The target was a protein from a Candidatus Aenigmatarchaeota archaeon, annotated as containing an IclR-type helix-turn-helix (HTH) domain. The sequence used may represent only one domain of it.

Target sequence: MDKKGHYRKTIKNVMQILSLLKKYDKTGELLTVSKISKLTGLHKWTVSRTLDLHMQSFVEITIPDGFEDVGLNIKFVRLRNPDITKEQVLRLLKLRTLTF

The binder was an antibody Fv, numbered here sequentially along each chain.

Starting sequences: VH: EVQLQQSGAEVVRSGASVKLSCTASGFPFIDFYMHWVKQRPEKGLEWIGWIFANIKQEYVPKFQGKATMTADTSSNTAYLQLSSLTSEDTAVYYCNALFDLTGDDYDYWGQGTLVTVSA VL: DIVMTQSQKFMSTSVGDRVSITCKASQNVDNFLAWYQQKPGQSPKLMIYSATNRYTGVPDRFTGSGSGTDFTLTISNMQSEDLADYFCQQYYVAVRTFGAGTKLELK

The site considered here comprised two stretches of the target. One, from K23 to K38, was largely polar and rich in lysine, with helical parts joined by a loop. The other, from P64 to F76, was largely hydrophobic and included loop, helix and strand residues. Every structure and outcome described below was computed, and none was measured. Each variant was compared with the reference, the best design up to that point, which was initially the starting Fv.

The first variant combined heavy-chain I55M/L101M with light-chain N31T/Y92D. The starting Fv could not be placed reliably on the target, so the original residues had no assignable contacts. The variant ranked worse. Its placement was also uncertain, and the decline could not be traced to any one mutation.

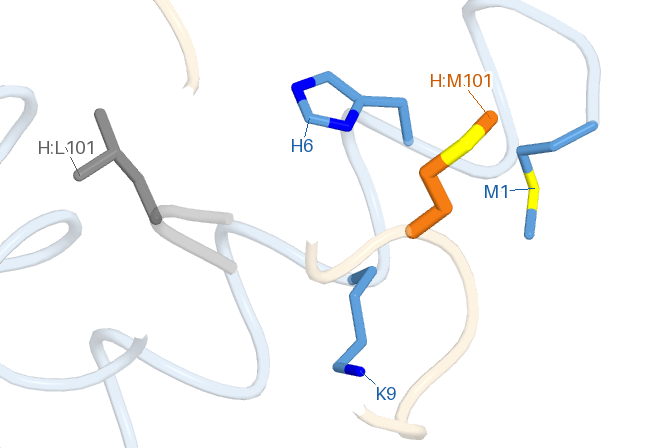
Heavy-chain L101M near target M1, H6 and K9, with the old binder laid onto the new pose, the old side chain in gray, the new one in orange and target residues in blue. Here and below, any dashes link polar atoms that lie close in one sampled model; the text counts only contacts that most of the models share.

Heavy-chain L101D put a carboxylate in place of a CDR-H3 leucine with no established partner. It was predicted to impair binding. No dependable pose emerged, leaving the result without a structural explanation.

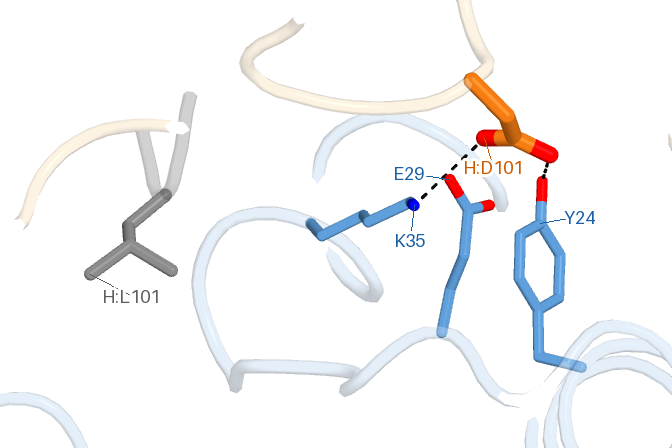
Heavy-chain L101D with target Y24, E29 and K35, the old binder laid onto the new pose.

Heavy-chain I55P/F99L was tested with light-chain Y91I/A94V, altering CDR-H2, CDR-H3 and CDR-L3 at positions whose contacts were unknown. This combination was inferior by the score. The complex remained ill defined, and the individual effects could not be separated.

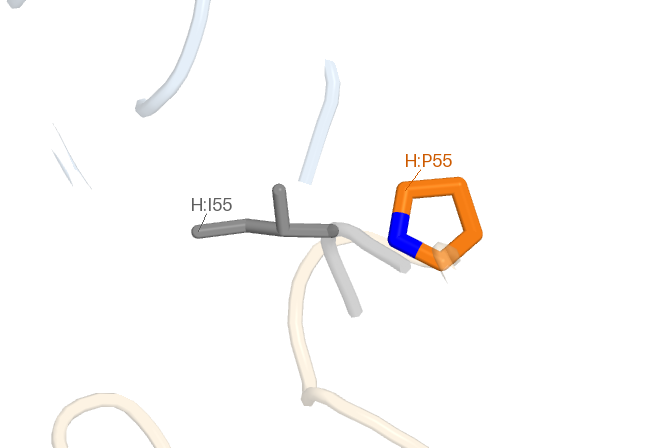
Heavy-chain I55P, with the old binder laid onto the new pose and no target residue near enough to draw.

Heavy-chain G103R replaced a CDR-H3 glycine, also without known contacts, with a long cationic side chain. It ranked worse and gave no reliable placement. Loss of glycine's flexibility or repulsion from the target's lysines were possible causes, but neither could be checked.

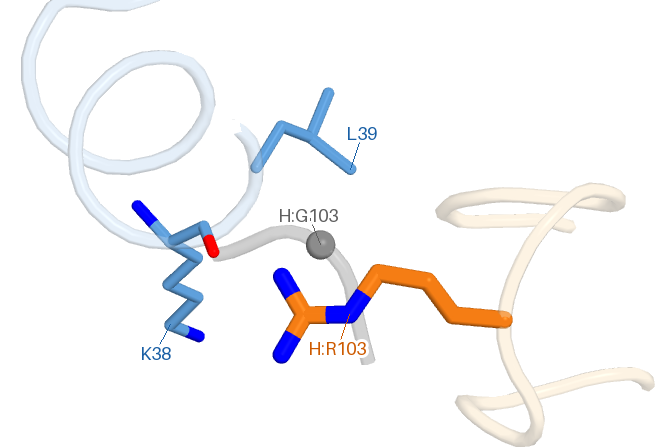
Heavy-chain G103R beside target K38 and L39, with the old binder laid onto the new pose.

Light-chain N31R introduced a positive charge at a CDR-L1 asparagine that had no identified partner. Binding was predicted to be impaired. The orientation of the Fv was still unresolved, so no contact could account for this.

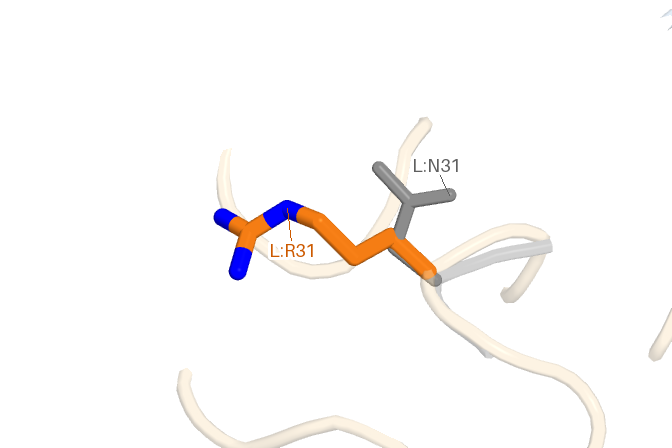
Light-chain N31R, with the old binder laid onto the new pose and no target residue within drawing range.

Light-chain R96N removed a positive charge from CDR-L3, where the arginine's contacts were likewise undetermined. The variant was inferior by the score. The arginine may have been useful, although the uncertain pose could not show how.

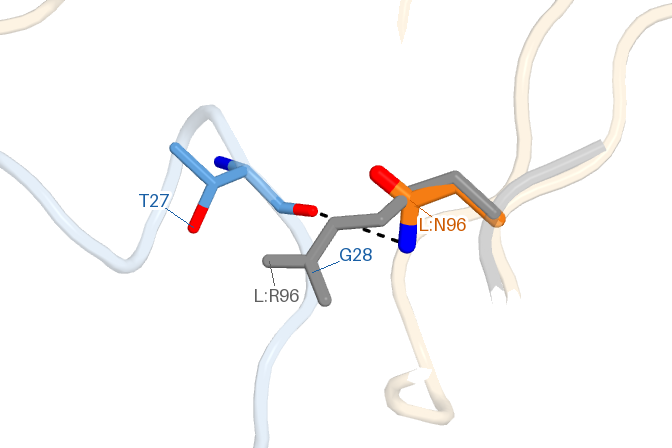
Light-chain R96N near target T27 and G28, with the old binder laid onto the new pose.

Heavy-chain D31I exchanged a CDR-H1 aspartate of unknown contacts for a branched hydrophobic residue. It was predicted to improve binding and became the reference. The Fv now adopted a well-defined pose, with the isoleucine against target L72. Removing a charge from beside the hydrophobic stretch probably helped, since a carboxylate is costly to bury against nonpolar side chains.

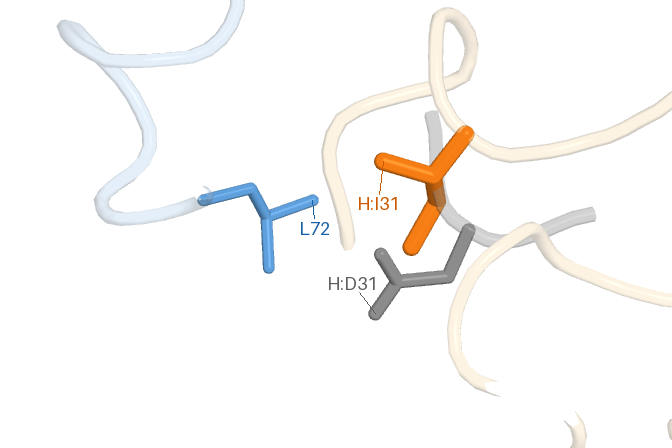
Heavy-chain D31I and target L72.

Heavy-chain I55L changed the branching of a CDR-H2 side chain that rested on target F67. The variant ranked about level with the reference and was not retained. The leucine met target P64 and F76 instead, while heavy-chain I31 lost its contact with target L72. One set of nonpolar contacts appeared to have been traded for another of similar value.

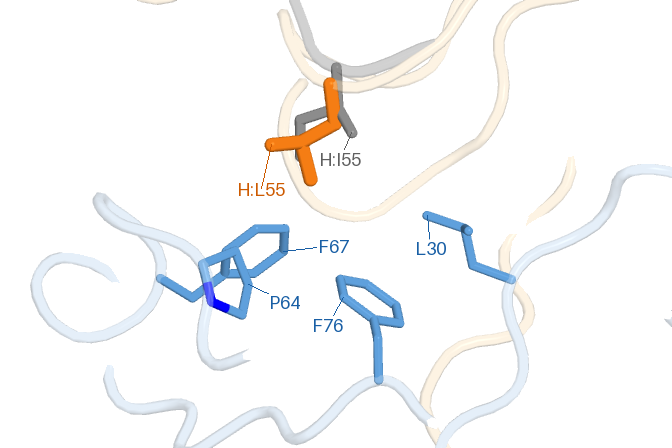
Heavy-chain I55L among target L30, P64, F67 and F76.

Light-chain Y91S shortened a CDR-L3 residue that only grazed target T27. It was superior by the score and was carried forward. The serine made similarly marginal contact, but heavy-chain I31 now reached target F67 and light-chain R96 lay against target E29. Heavy-chain I55 and L101 lost contact with target F67 and I74, respectively. The benefit was probably indirect, with the smaller residue allowing neighboring loops to settle differently.

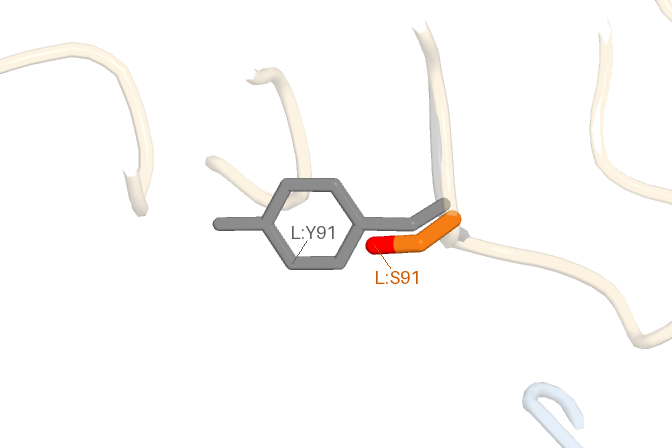
Light-chain Y91S, with no target residue close enough to be shown.

Heavy-chain D105Y replaced a CDR-H3 aspartate that formed a salt bridge with target K35. The variant ranked better and became the reference. The tyrosine found no lasting partner, but heavy-chain D100 gained a backbone hydrogen bond to target K35, heavy-chain T102 met target S34, and heavy-chain I55 returned to target F67. Contacts of heavy-chain Y33 with target E29 and heavy-chain W50 with target G28 disappeared. A repositioning of CDR-H3 may have more than compensated for the lost salt bridge.

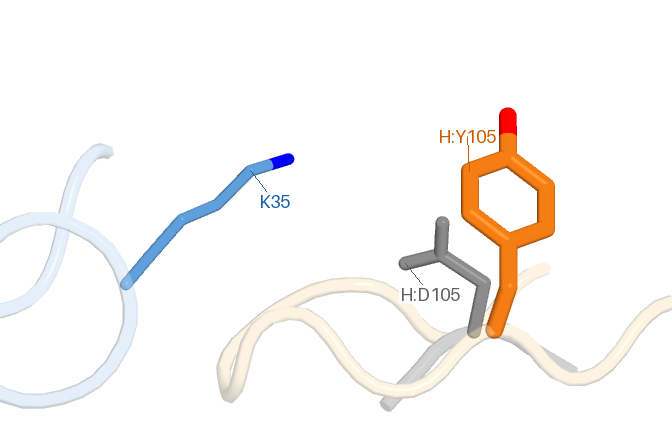
Heavy-chain D105Y and target K35.

Heavy-chain I31G/N54K/E58V/D100T altered all three CDRs of that chain. I31 had lain against target F67 and L72, N54 had no persistent contact, and E58 brushed target G28. D100 had both a salt bridge and a backbone hydrogen bond to target K35, but sat near the like charge of target E29. The combination was predicted to improve binding and was adopted.

In the new reference, heavy-chain G31 only skimmed target F67 and L72, heavy-chain K54 and V58 made no stable contacts, and heavy-chain T100 kept the backbone hydrogen bond. Heavy-chain I30 gained target G66 and V70, and heavy-chain Y33 regained target E29, whereas heavy-chain T102 and light-chain R96 lost their packing against target S34 and E29, respectively. Relief of charge repulsion and a closer approach by CDR-H1 were plausible contributors, though no mutation was isolated. A large hydrophobic residue at heavy-chain position 31 was evidently dispensable in this setting.

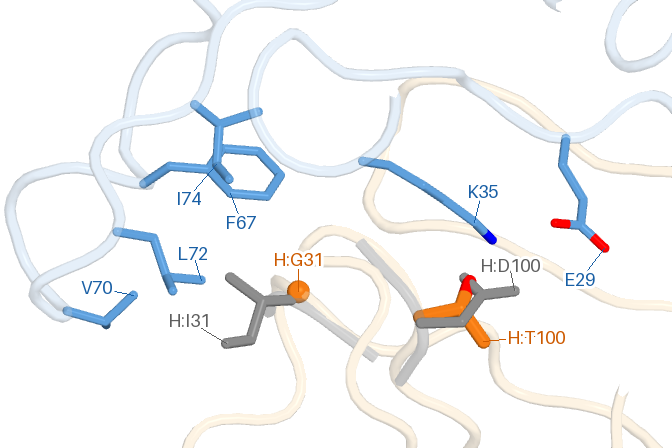
Heavy-chain I31G/D100T with target E29, K35, F67, V70, L72 and I74.

Heavy-chain I30A/F52W was combined with light-chain F32Y/S91K. In the heavy chain, I30 had contacted target G66, F67 and V70, and F52 had nestled among target L30, F67 and F76. In the light chain, F32 had covered target K23, Y24 and T27, which S91 also just reached at T27. The variant ranked far worse, and the defined pose was lost. Reshaping several well-packed side chains while adding a charge probably disrupted the fit, but responsibility could not be apportioned.

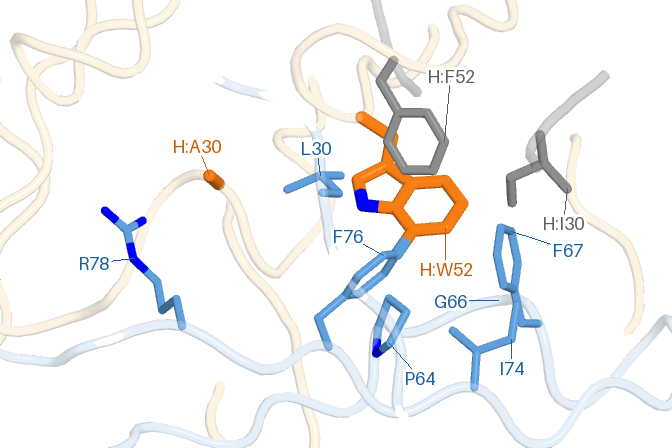
Heavy-chain I30A/F52W with target L30, P64, G66, F67, I74, F76 and R78.

Heavy-chain G31Y/G103E/D104W was paired with light-chain F32Q. The glycines had lain at the margins of target F67 and L72 (G31) and target K35 and K38 (G103). Heavy-chain D104 had formed a salt bridge with target K38, and light-chain F32 had rested on target K23, Y24 and T27. Binding was predicted to be greatly impaired.

Heavy-chain Y31 did contact target F67, V70 and L72, and heavy-chain E103 touched target K38, but heavy-chain W104 had no steady partner. Light-chain Q32 retained only target K23, to which it hydrogen-bonded. Despite some added packing elsewhere, heavy-chain P28 and I30 left target V70, and light-chain D30 lost its salt bridge with target K23. The lost charge pairs and displaced packing may together have outweighed the gains.

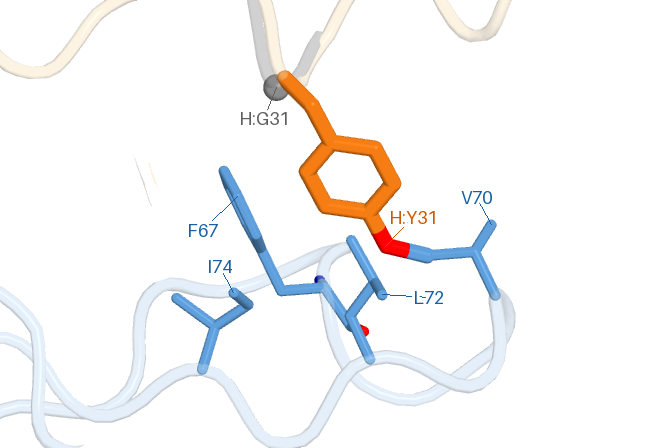
Heavy-chain G31Y with target F67, V70, L72 and I74.

Light-chain Y92F removed the hydroxyl from a CDR-L3 tyrosine that both hydrogen-bonded to and lay along target K26. Predicted binding was essentially unchanged, and the reference stood. The phenylalanine made only glancing contact with target K26 and T27, suggesting that the tyrosine's interactions had offered little net benefit, perhaps because water could satisfy the lysine equally well.

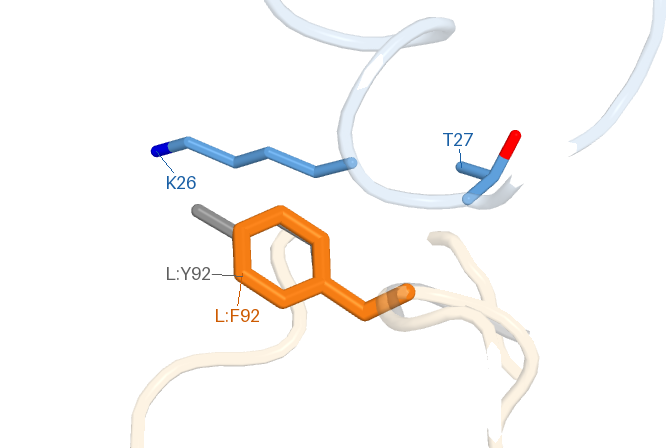
Light-chain Y92F beside target K26 and T27.

In heavy-chain F29I/G31N/F52Y/Q57T, F29 and Q57 had lacked consistent target contacts, G31 had bordered target F67 and L72, and F52 had sat against target L30, F67 and F76. The variant was far inferior by the score and could no longer be placed reliably. Polar groups at positions 31 and 52 may have suited the hydrophobic surface poorly, although changing F29 could also have disturbed CDR-H1 from within.

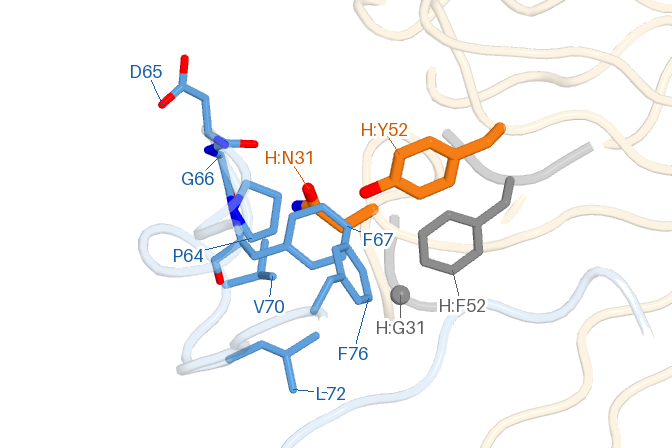
Heavy-chain G31N/F52Y with target P64, D65, G66, F67, V70, L72 and F76, the variant laid onto the earlier design's pose.

Heavy-chain L101W enlarged a CDR-H3 residue that contacted target T32 and I74 and made a backbone hydrogen bond to T32. It ranked far worse. The tryptophan preserved these interactions and added target F76, and heavy-chain I55 reached target P64, but heavy-chain F99 lost target L72. The contacts alone did not explain so large a decline, though the indole may have crowded a space better suited to leucine.

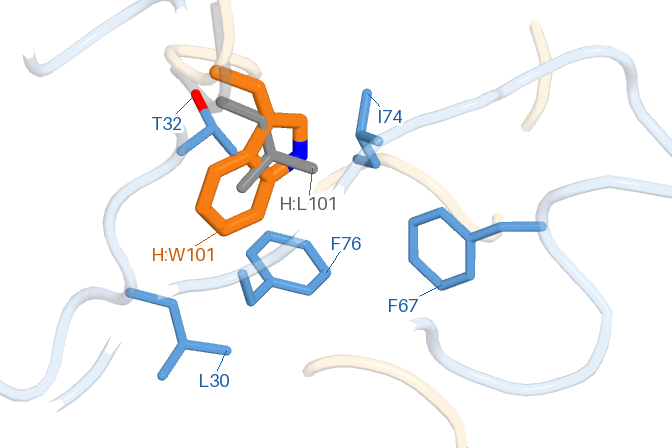
Heavy-chain L101W among target L30, T32, F67, I74 and F76.

Heavy-chain P28V replaced a CDR-H1 proline that leaned on target V70. The variant was comparable by the score and was not kept. Valine maintained that contact, while heavy-chain I30 lost target G66. Either small nonpolar residue therefore seemed adequate here.

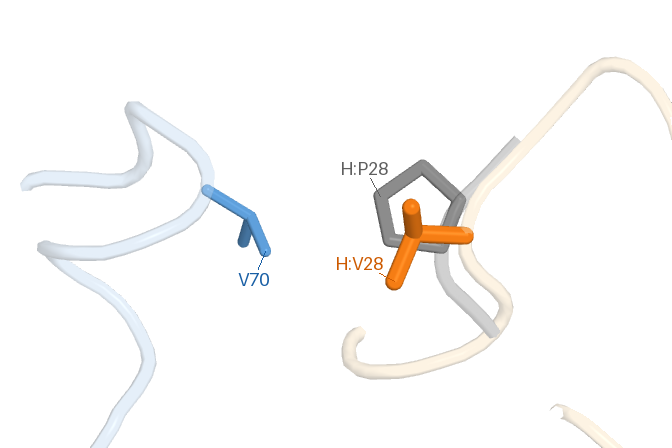
Heavy-chain P28V and target V70.

The best design overall was thus the reference established by heavy-chain I31G/N54K/E58V/D100T. Relative to the starting Fv it carried heavy-chain D31G/N54K/E58V/D100T/D105Y and light-chain Y91S. It ranked far better than the start and had a confidently predicted interface.

Final sequences: VH: EVQLQQSGAEVVRSGASVKLSCTASGFPFIGFYMHWVKQRPEKGLEWIGWIFAKIKQVYVPKFQGKATMTADTSSNTAYLQLSSLTSEDTAVYYCNALFTLTGDYYDYWGQGTLVTVSA VL: DIVMTQSQKFMSTSVGDRVSITCKASQNVDNFLAWYQQKPGQSPKLMIYSATNRYTGVPDRFTGSGSGTDFTLTISNMQSEDLADYFCQQSYVAVRTFGAGTKLELK

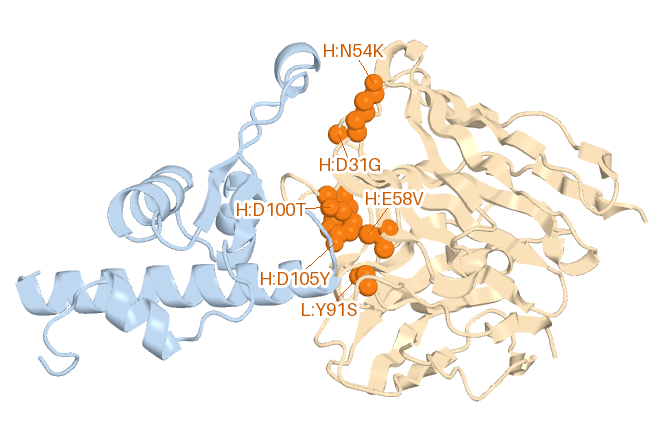
The whole final complex, with the target in pale blue, the binder in pale orange and side chains that differ from the start as orange spheres.

Taken together, the predictions favored nonpolar side chains of fitting size against the target's hydrophobic surface. Heavy-chain P28 and I30 covered target V70, with I30 and I55 also on target F67. Heavy-chain F52 sat among target L30, F67 and F76, heavy-chain F99 met target L72, and heavy-chain L101 met target T32 and I74. Valine could substitute at heavy-chain position 28 and leucine at 55, while position 31 accepted isoleucine or glycine in place of aspartate.

On the polar stretch, the favored design paired heavy-chain D104 with target K38, light-chain D30 with target K23, and light-chain R96 with target E29. Aromatic residues lay along this stretch, with light-chain F32 on target K23, Y24 and T27, heavy-chain Y33 on target E29, and heavy-chain W50 on target G28. Hydrogen bonds involving backbone atoms linked heavy-chain Y33, K56, T100 and L101 to target L30, G28, K35 and T32, respectively, and light-chain A94 and R96 to target K26 and T27. Serine was preferred to tyrosine at light-chain position 91, whereas the hydroxyl of light-chain Y92 and the salt bridge from heavy-chain position 105 were expendable.

The predictions argued against aspartate at heavy-chain position 31 and tryptophan at heavy-chain position 101. Less certainly, because the evidence came from combined mutations, they also disfavored altering heavy-chain I30, F52 and D104 or light-chain F32, and keeping an acidic residue close to target E29.